# A nanobody against the ribonuclease VapC

VapC is a ribonuclease that serves as the toxin in bacterial VapBC toxin–antitoxin systems.

Target sequence: MSGYLIDTNVVAALLRRPPDAEIAKWIGSQVETDLFLSVITVGEIRKGISMLAPQVRRRADAIEAWLERDLLVRFAGRILPIDLKVAAAWGRILGESHRRGASRPAVDALIGATASVHALAVVTRNVRDFAGMGIAIANPWGE

The site is mostly helical. It takes in target L14 and L15, the stretch from A24 to T33, and D70, V73 and R74, with P19, Q30 and V31 lying in loops. The binder is a 113-residue nanobody (VHH), numbered sequentially along the chain, with no antibody numbering scheme.

Starting nanobody: EVQLVESGGGVVQPGGSLRLSCVASRITFSLNSFAWYRQTPGNQRDWLATIFWNGNAAYADSVKGRFTVSRDNAKNTVYLQMNSLRPEDTALYYCRDQRGNYWGQGTLVTVSS

Predicted starting complex, target first:
Amino acid sequence: MSGYLIDTNVVAALLRRPPDAEIAKWIGSQVETDLFLSVITVGEIRKGISMLAPQVRRRADAIEAWLERDLLVRFAGRILPIDLKVAAAWGRILGESHRRGASRPAVDALIGATASVHALAVVTRNVRDFAGMGIAIANPWGE
Amino acid sequence: EVQLVESGGGVVQPGGSLRLSCVASRITFSLNSFAWYRQTPGNQRDWLATIFWNGNAAYADSVKGRFTVSRDNAKNTVYLQMNSLRPEDTALYYCRDQRGNYWGQGTLVTVSS
């Protein structure tokens, strides 16, 4: 099974007007059913909404409407959970990183674990964030 | 089941223009992104352009500036406006539903003097 685990940055780049040119080109060339989200990505969007000041309520409402009526609908069936297999892989990744003396943010390890369990490539500009996890990495920016 | 029907292909001189249409049925058109591909004999299909559900568009470098993809949600139709056509644009052109992974039958474009 091949496919890509994309994050909030990739989705946000597509929604800009004009969109980020490299991301739009890369996403446009992919079949949508090969693109997956982590439940962590949904949580990050919710966190971002909750961090907005009350003075910008209209913006927060717009992002929430987009999340509920577009993103969650569009990716129904392709938003991957943190289940037992993912949690076990996450623990292995963190333990192995600790033994190597590498500090690894828990959220990045959850993304990497999700990709590992589902045999997906992580789409990121920050290749180093996922190096050493034993997963495929795609960098649409070519860097 | 989803059905995509391309039309508008034909014979045109170099430098000319054509507008291709792709009519979609049995699909929630406004939720989907659609792409144009082309294929020459003996080769794989090449991605050309995508019109996203939100109206944003993306283009392969080979056609950027010459081709414009657009959509009319009321008519369940995707368009490919092809300008400044060249002999190397001669191909069978396909519309693809990027969400459901369905293809049309194709429409032939021939660019020759």

All structures and binding changes described here are computed predictions, not experimental observations. Each step makes a pair of substitutions in the incumbent, the best design so far, and is compared with it.

## CDR2 and CDR3 around target G28

Step 1, variant T50R/R96A, is predicted to be strongly affinity-lowering. In the starting design, binder T50 in CDR2 packs on target G28 and hydrogen-bonds to its backbone, while R96 in CDR3 only grazes target V31. The variant has no reliable modelled pose. Glycine lets a partner come very close to the backbone, so arginine may be too long here, though R96A could also contribute.

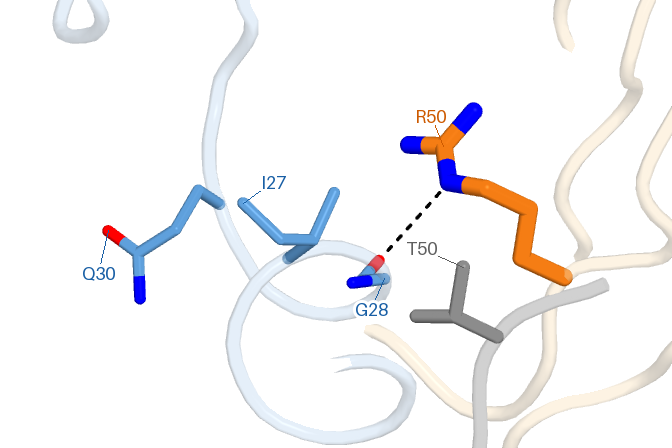
Binder T50R near target I27, G28 and Q30, with the old side chain in gray, the new one in orange and target residues in blue. Only one of the repeated predictions is pictured each time, with dashes for its possible hydrogen bonds; the text goes by what most predictions agree on, which may be fewer bonds.

In the F52L/N56W variant of step 2, predicted recognition of the target is far poorer. Binder F52 normally lies on target L14, I27 and G28. Its CDR2 neighbour N56 packs on target P19 and hydrogen-bonds to R17 and the backbone of L14 and R16. No dependable pose emerges once the first loses its ring and the second gains a bulky one, so their effects cannot be separated.

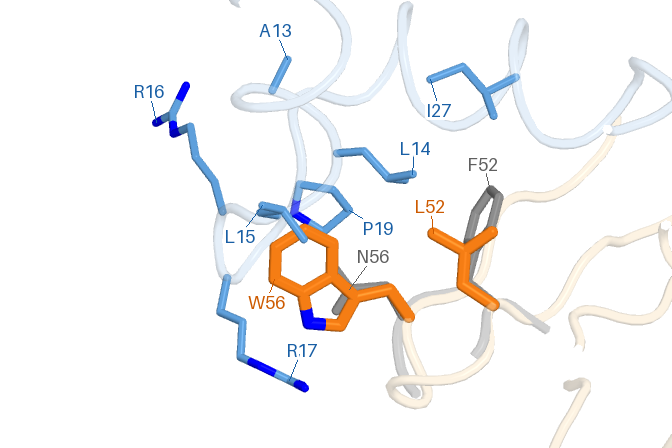
Binder N56W and F52L laid onto the earlier pose, near target L14, R16, R17, P19 and I27.

Step 3 puts N54H and R99Y on the binder: predicted binding is sharply down against the incumbent. The backbone of N54 hydrogen-bonds to target R17. Binder R99, in CDR3, packs against target E32 and forms a salt bridge with it, despite the like charges of target R74 and R78 nearby. The variant cannot be placed with confidence, and tyrosine's inability to form that salt bridge is one plausible cause.

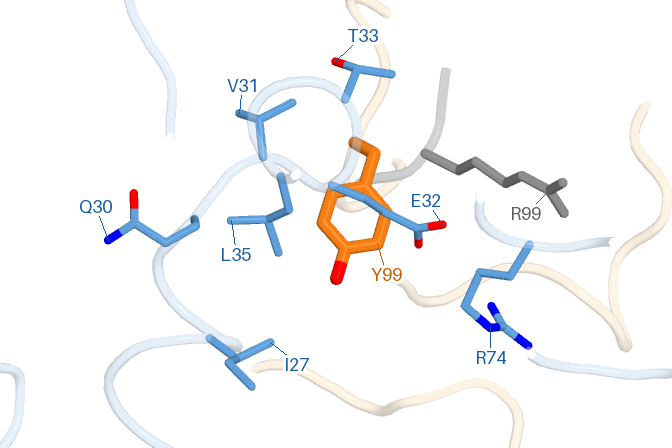
Binder R99Y laid onto the earlier pose, near target V31, E32, T33 and R74.

In step 4, T50K with N101Y produces much looser modelled binding than the incumbent. Binder K50 still packs on target G28 but lacks the threonine's hydrogen bond, and CDR3 position 101 trades target V31 for T33. Binder W53 gains target W66, but F52 and Q98 lose their contacts with G28, and L31 loses its backbone bond to target R74. A long side chain at 50 may disturb the close fit around the glycine.

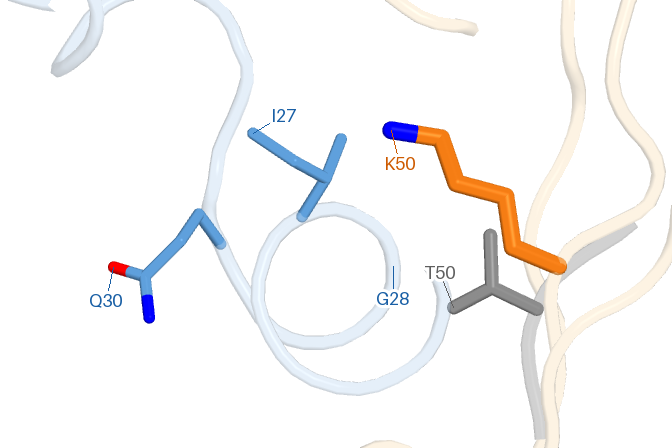
Binder T50K near target I27, G28 and Q30.

## CDR1 and the contacts at target P19 and E32

Step 5, variant L31M/Y59H, is predicted to be affinity-enhancing, and it becomes the incumbent. Binder position 31, in CDR1, hydrogen-bonds to target R74 through its backbone, which methionine does just as leucine did. Position 59, in CDR2, brushes target K25 as either tyrosine or histidine. These unchanged contacts do not explain the gain.

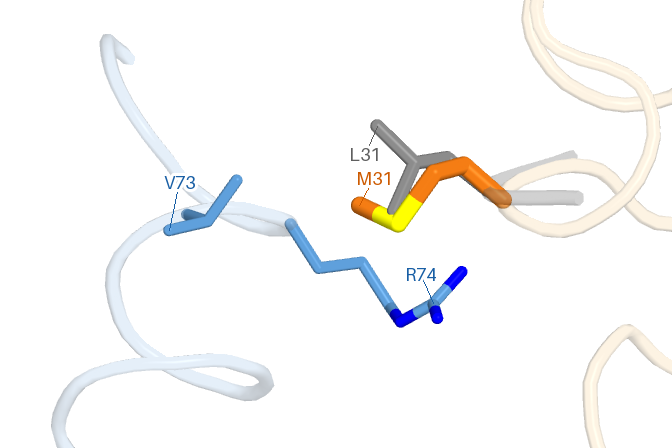
Binder L31M beside target V73 and R74.

In the N56E/R99L variant of step 6, computed recognition is much poorer, and no convincing pose is found. Unlike the amide of binder N56, glutamate cannot donate hydrogen bonds to the backbone of target L14 and R16. Leucine at 99 has no charge to pair with target E32. Either loss might matter.

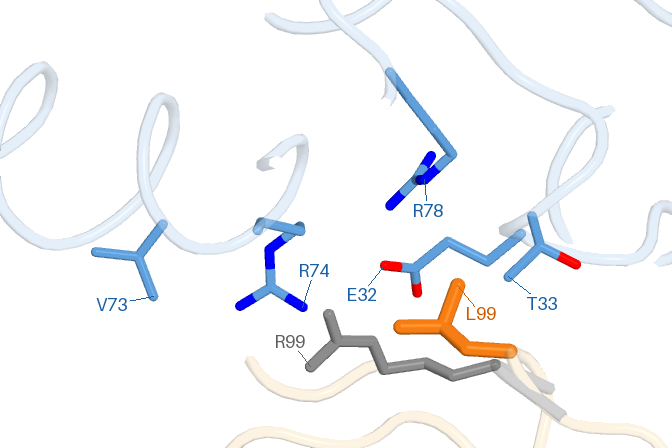
Binder R99L laid onto the earlier pose, near target E32, T33, R74 and R78.

Step 7 puts T50I and A57G on the binder: predicted binding is down. Isoleucine is branched like threonine and still packs on target G28, but it has no hydroxyl to bond with the backbone. Glycine at 57 gives up a faint contact with target A24, and binder N56 loses its bond to target R16. The missing hydroxyl is a likely cost, although a more flexible CDR2 could also be responsible.

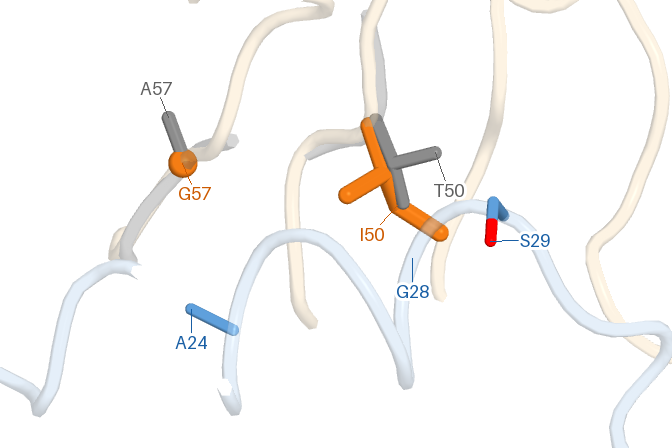
Binder T50I and A57G near target A24, G28 and S29.

In step 8, M31L with N56G produces looser predicted binding than the incumbent. The restored binder L31 keeps the backbone bond to target R74. Glycine at 56 loses both the hydrogen bonds to target L14 and R16 and the packing on P19, leaving a glancing contact with R17. Position 56 may need a side chain to cover the proline, but undoing part of step 5 clouds that reading.

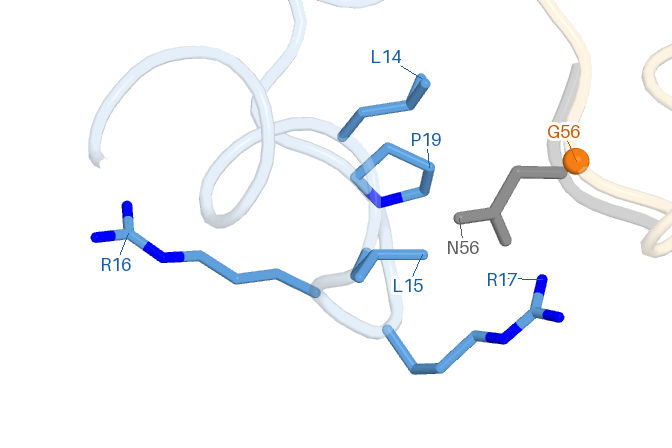
Binder N56G near target L14, R16, R17 and P19.

Step 9, variant N56T/R99D, is modelled as strongly affinity-lowering and has no trustworthy pose. Threonine shortens the polar side chain that reached the backbone of target L14 and R16. Aspartate at binder 99 would put a negative charge where arginine paired with target E32. The result suggests that nearby target R74 and R78 do not make this a good place for an acid.

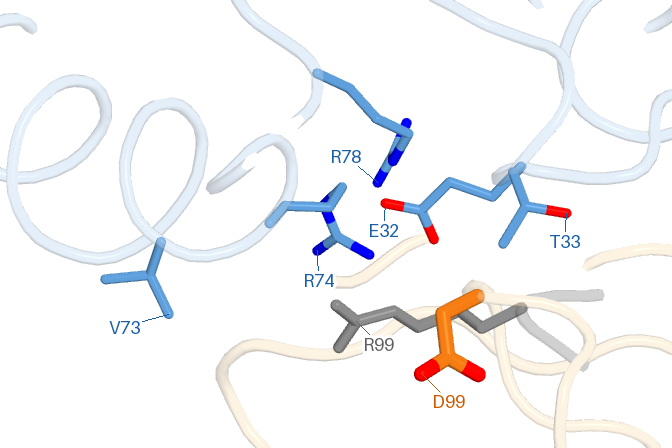
Binder R99D near target E32, T33, R74 and R78.

## The face from target A24 to T33

In the H59R/Q98L variant of step 10, predicted recognition is poorer. Binder Q98, in CDR3, hydrogen-bonds to the backbone of target G28 and Q30. Leucine instead packs on I27 and G28, while keeping the main-chain bond to target E32. Binder R59 grazes target A21 in place of K25.

The pose also shifts. Binder framework residue W47 loses its hold on target G28 and S29 and picks up A24, while binder Y37 now bonds to the backbone of G28 and S29. The new arrangement appears not to repay what is lost.

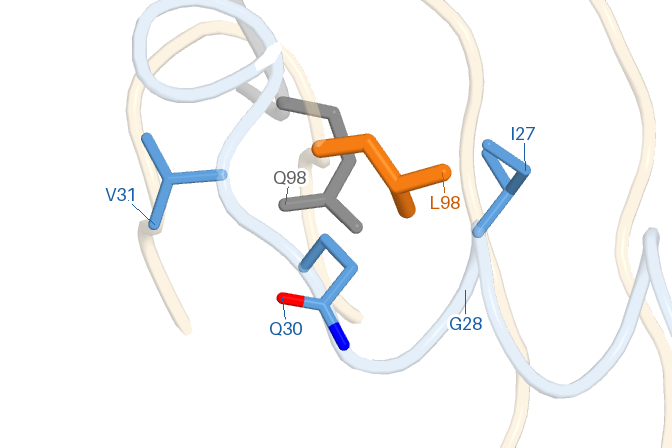
Binder Q98L near target I27, G28, Q30 and V31.

Step 11 puts F52G and R99L on the binder: computed binding is far down, with no reliable pose. In the incumbent, the F52 ring covers target L14, A24, I27 and G28, a nonpolar patch that glycine cannot fill. R99L also removes the charge facing target E32, so the pair gives up both hydrophobic packing and a salt bridge.

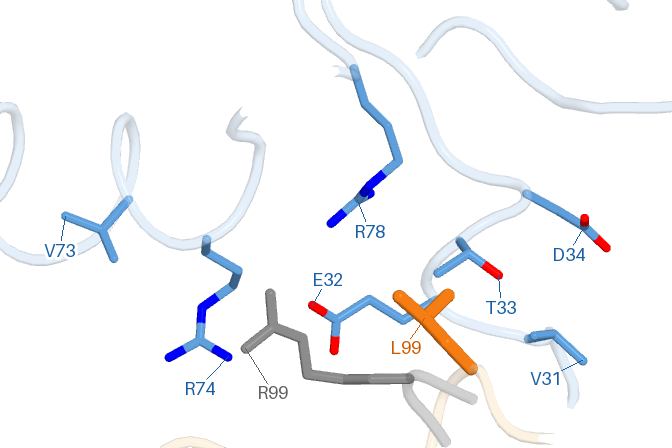
Binder R99L laid onto the earlier pose, near target E32, T33, D34 and R74.

In step 12, H59L with R99Y produces much looser predicted binding than the incumbent. Binder L59 skims target K25 just as histidine did. Y99 packs on target E32 and T33, and binder W53 gains packing on target D70, but the salt bridge is gone. Since position 59 changes so little, the likelier inference is that a ring cannot stand in for the arginine.

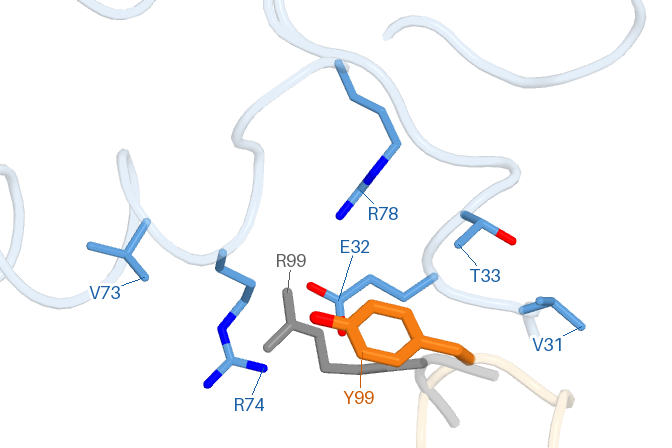
Binder R99Y near target V31, E32, T33 and R74.

Step 13, variant N56Y/H59Y, is predicted to be roughly affinity-preserving, and the incumbent stays. Binder Y56 gives up the bonds to target L14 and R16 but packs on P19 and A24, while Y59 remains marginal at target K25. Binder F52 and W53 both lose their packing on L14. The new nonpolar contact may offset these losses, which suggests that hydrogen bonding at 56 is dispensable.

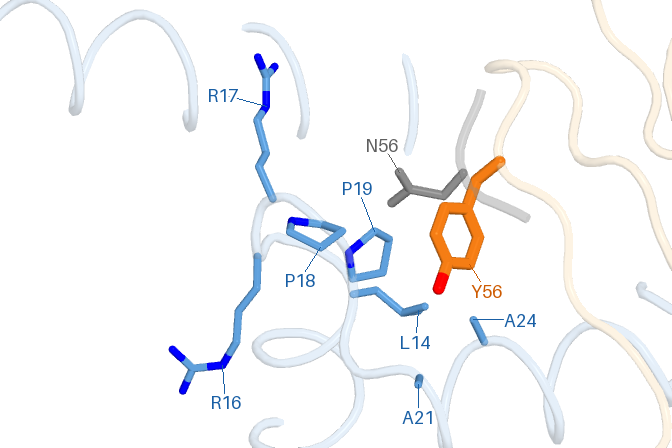
Binder N56Y near target L14, R16, P19 and A24.

In the F52Y/R99G variant of step 14, modelled recognition is far poorer. Binder Y52 keeps the phenylalanine's packing and adds hydrogen bonds to the backbone of target A24 and G28. Binder W53 also gains packing on target L15 and D70. G99, however, scarcely reaches target E32 and T33. Losing the arginine probably outweighs the added contacts, although a cost from burying the tyrosine hydroxyl cannot be excluded.

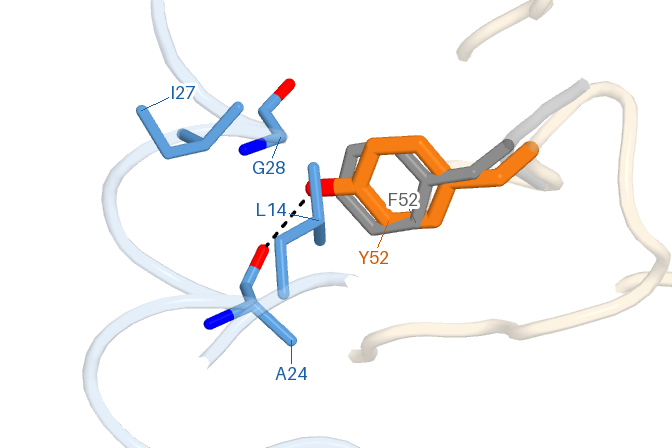
Binder F52Y against target L14, A24, I27 and G28.

## CDR2 and CDR3 from target L14 to V31

Step 15 puts T50G and N56L on the binder: predicted binding is steeply down, and the pose is uncertain. Glycine removes the side chain that both packs on and bonds to target G28, and leucine removes the amide facing target L14 and R16. Step 13 tolerates losing that amide, so position 50 is the stronger suspect.

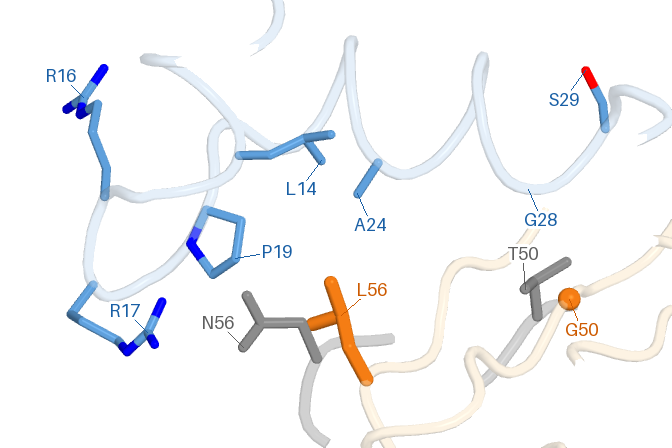
Binder N56L and T50G near target L14, R16, P19, G28 and S29.

In step 16, N56V with Q98M produces tighter predicted binding, and this variant becomes the incumbent. Binder V56 keeps the packing on target P19 without the asparagine's hydrogen bonds. M98 replaces glutamine's bonds to the backbone of target G28 and Q30 with packing on Q30, and retains the main-chain bond to E32.

Buried polar groups must shed water, so well-fitting nonpolar ones can serve better. Unbranched methionine may also fit more easily than the leucine of step 10. Neither substitution is tested alone, so the gain belongs to the pair.

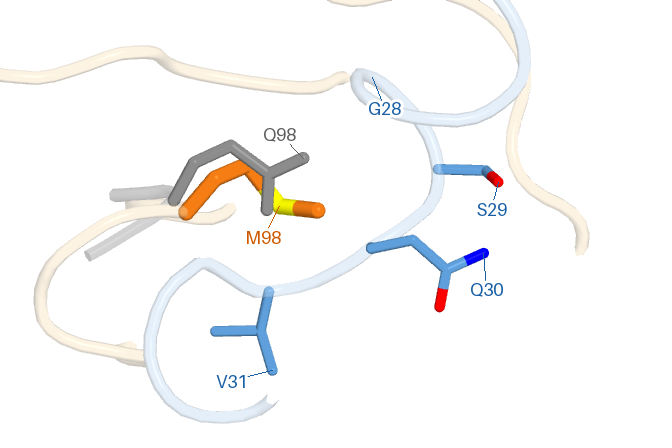
Binder Q98M near target G28, S29, Q30 and V31.

Step 17, variant F52I/R96I, is predicted to be strongly affinity-lowering and yields no dependable pose. Isoleucine is hydrophobic, but it may cover target L14, A24, I27 and G28 less well than the flat ring of binder F52. R96 has only a slight contact with target V31, yet an indirect role in shaping CDR3 remains possible.

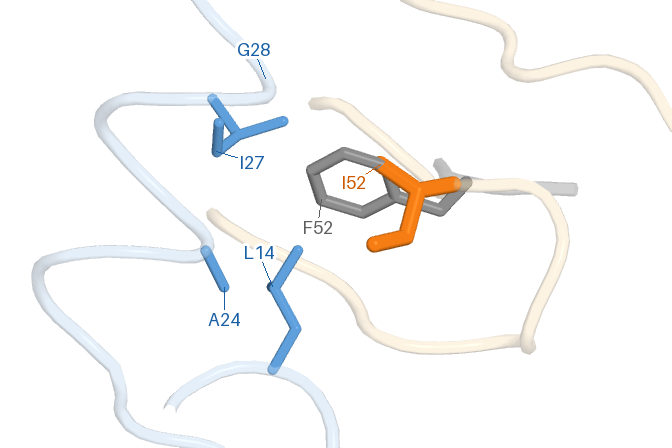
Binder F52I near target L14, A24, I27 and G28.

## The assembled interface

The best design overall is the step 16 variant, which carries L31M, N56V, Y59H and Q98M. Its predicted binding is far better than that of the starting design, and its interface is modelled with confidence.

Final nanobody: EVQLVESGGGVVQPGGSLRLSCVASRITFSMNSFAWYRQTPGNQRDWLATIFWNGVAAHADSVKGRFTVSRDNAKNTVYLQMNSLRPEDTALYYCRDMRGNYWGQGTLVTVSS

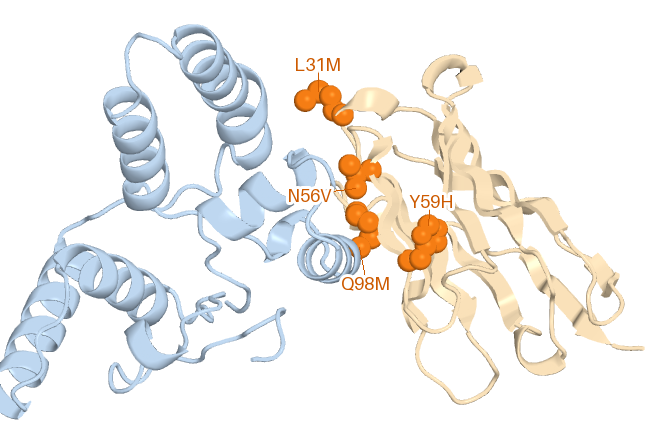
The final complex, with the target in pale blue, the binder in pale orange and side chains that differ from the start as orange spheres.

## What VapC wants from a binder

The predictions favor a close fit around target G28, with a small hydroxyl-bearing threonine at binder 50 and phenylalanine at 52 spanning the patch from L14 to G28. They also favor arginine at binder 99 against target E32, although the final model shows packing there without a clear salt bridge. Every variant that replaces one of these residues fares worse, always with a second substitution present.

Binder W47 on target K25, G28 and S29, W53 between target L14, D70 and R74, and D61 paired with target K25 also carry the modelled interface, but are never varied. Main-chain bonds from binder 31 to target R74 and from binder 98 to target E32 survive the side-chain changes tried there.

The predicted gains come from valine at 56 on target P19 together with methionine at 98 on target Q30, and from methionine at 31 together with histidine at 59. Hydrophobicity alone is no guide, since variants with leucine at 56 or 98 fare worse. The predictions argue against long, purely nonpolar or absent side chains at 50, loss of the ring at 52, and neutral or acidic residues at 99.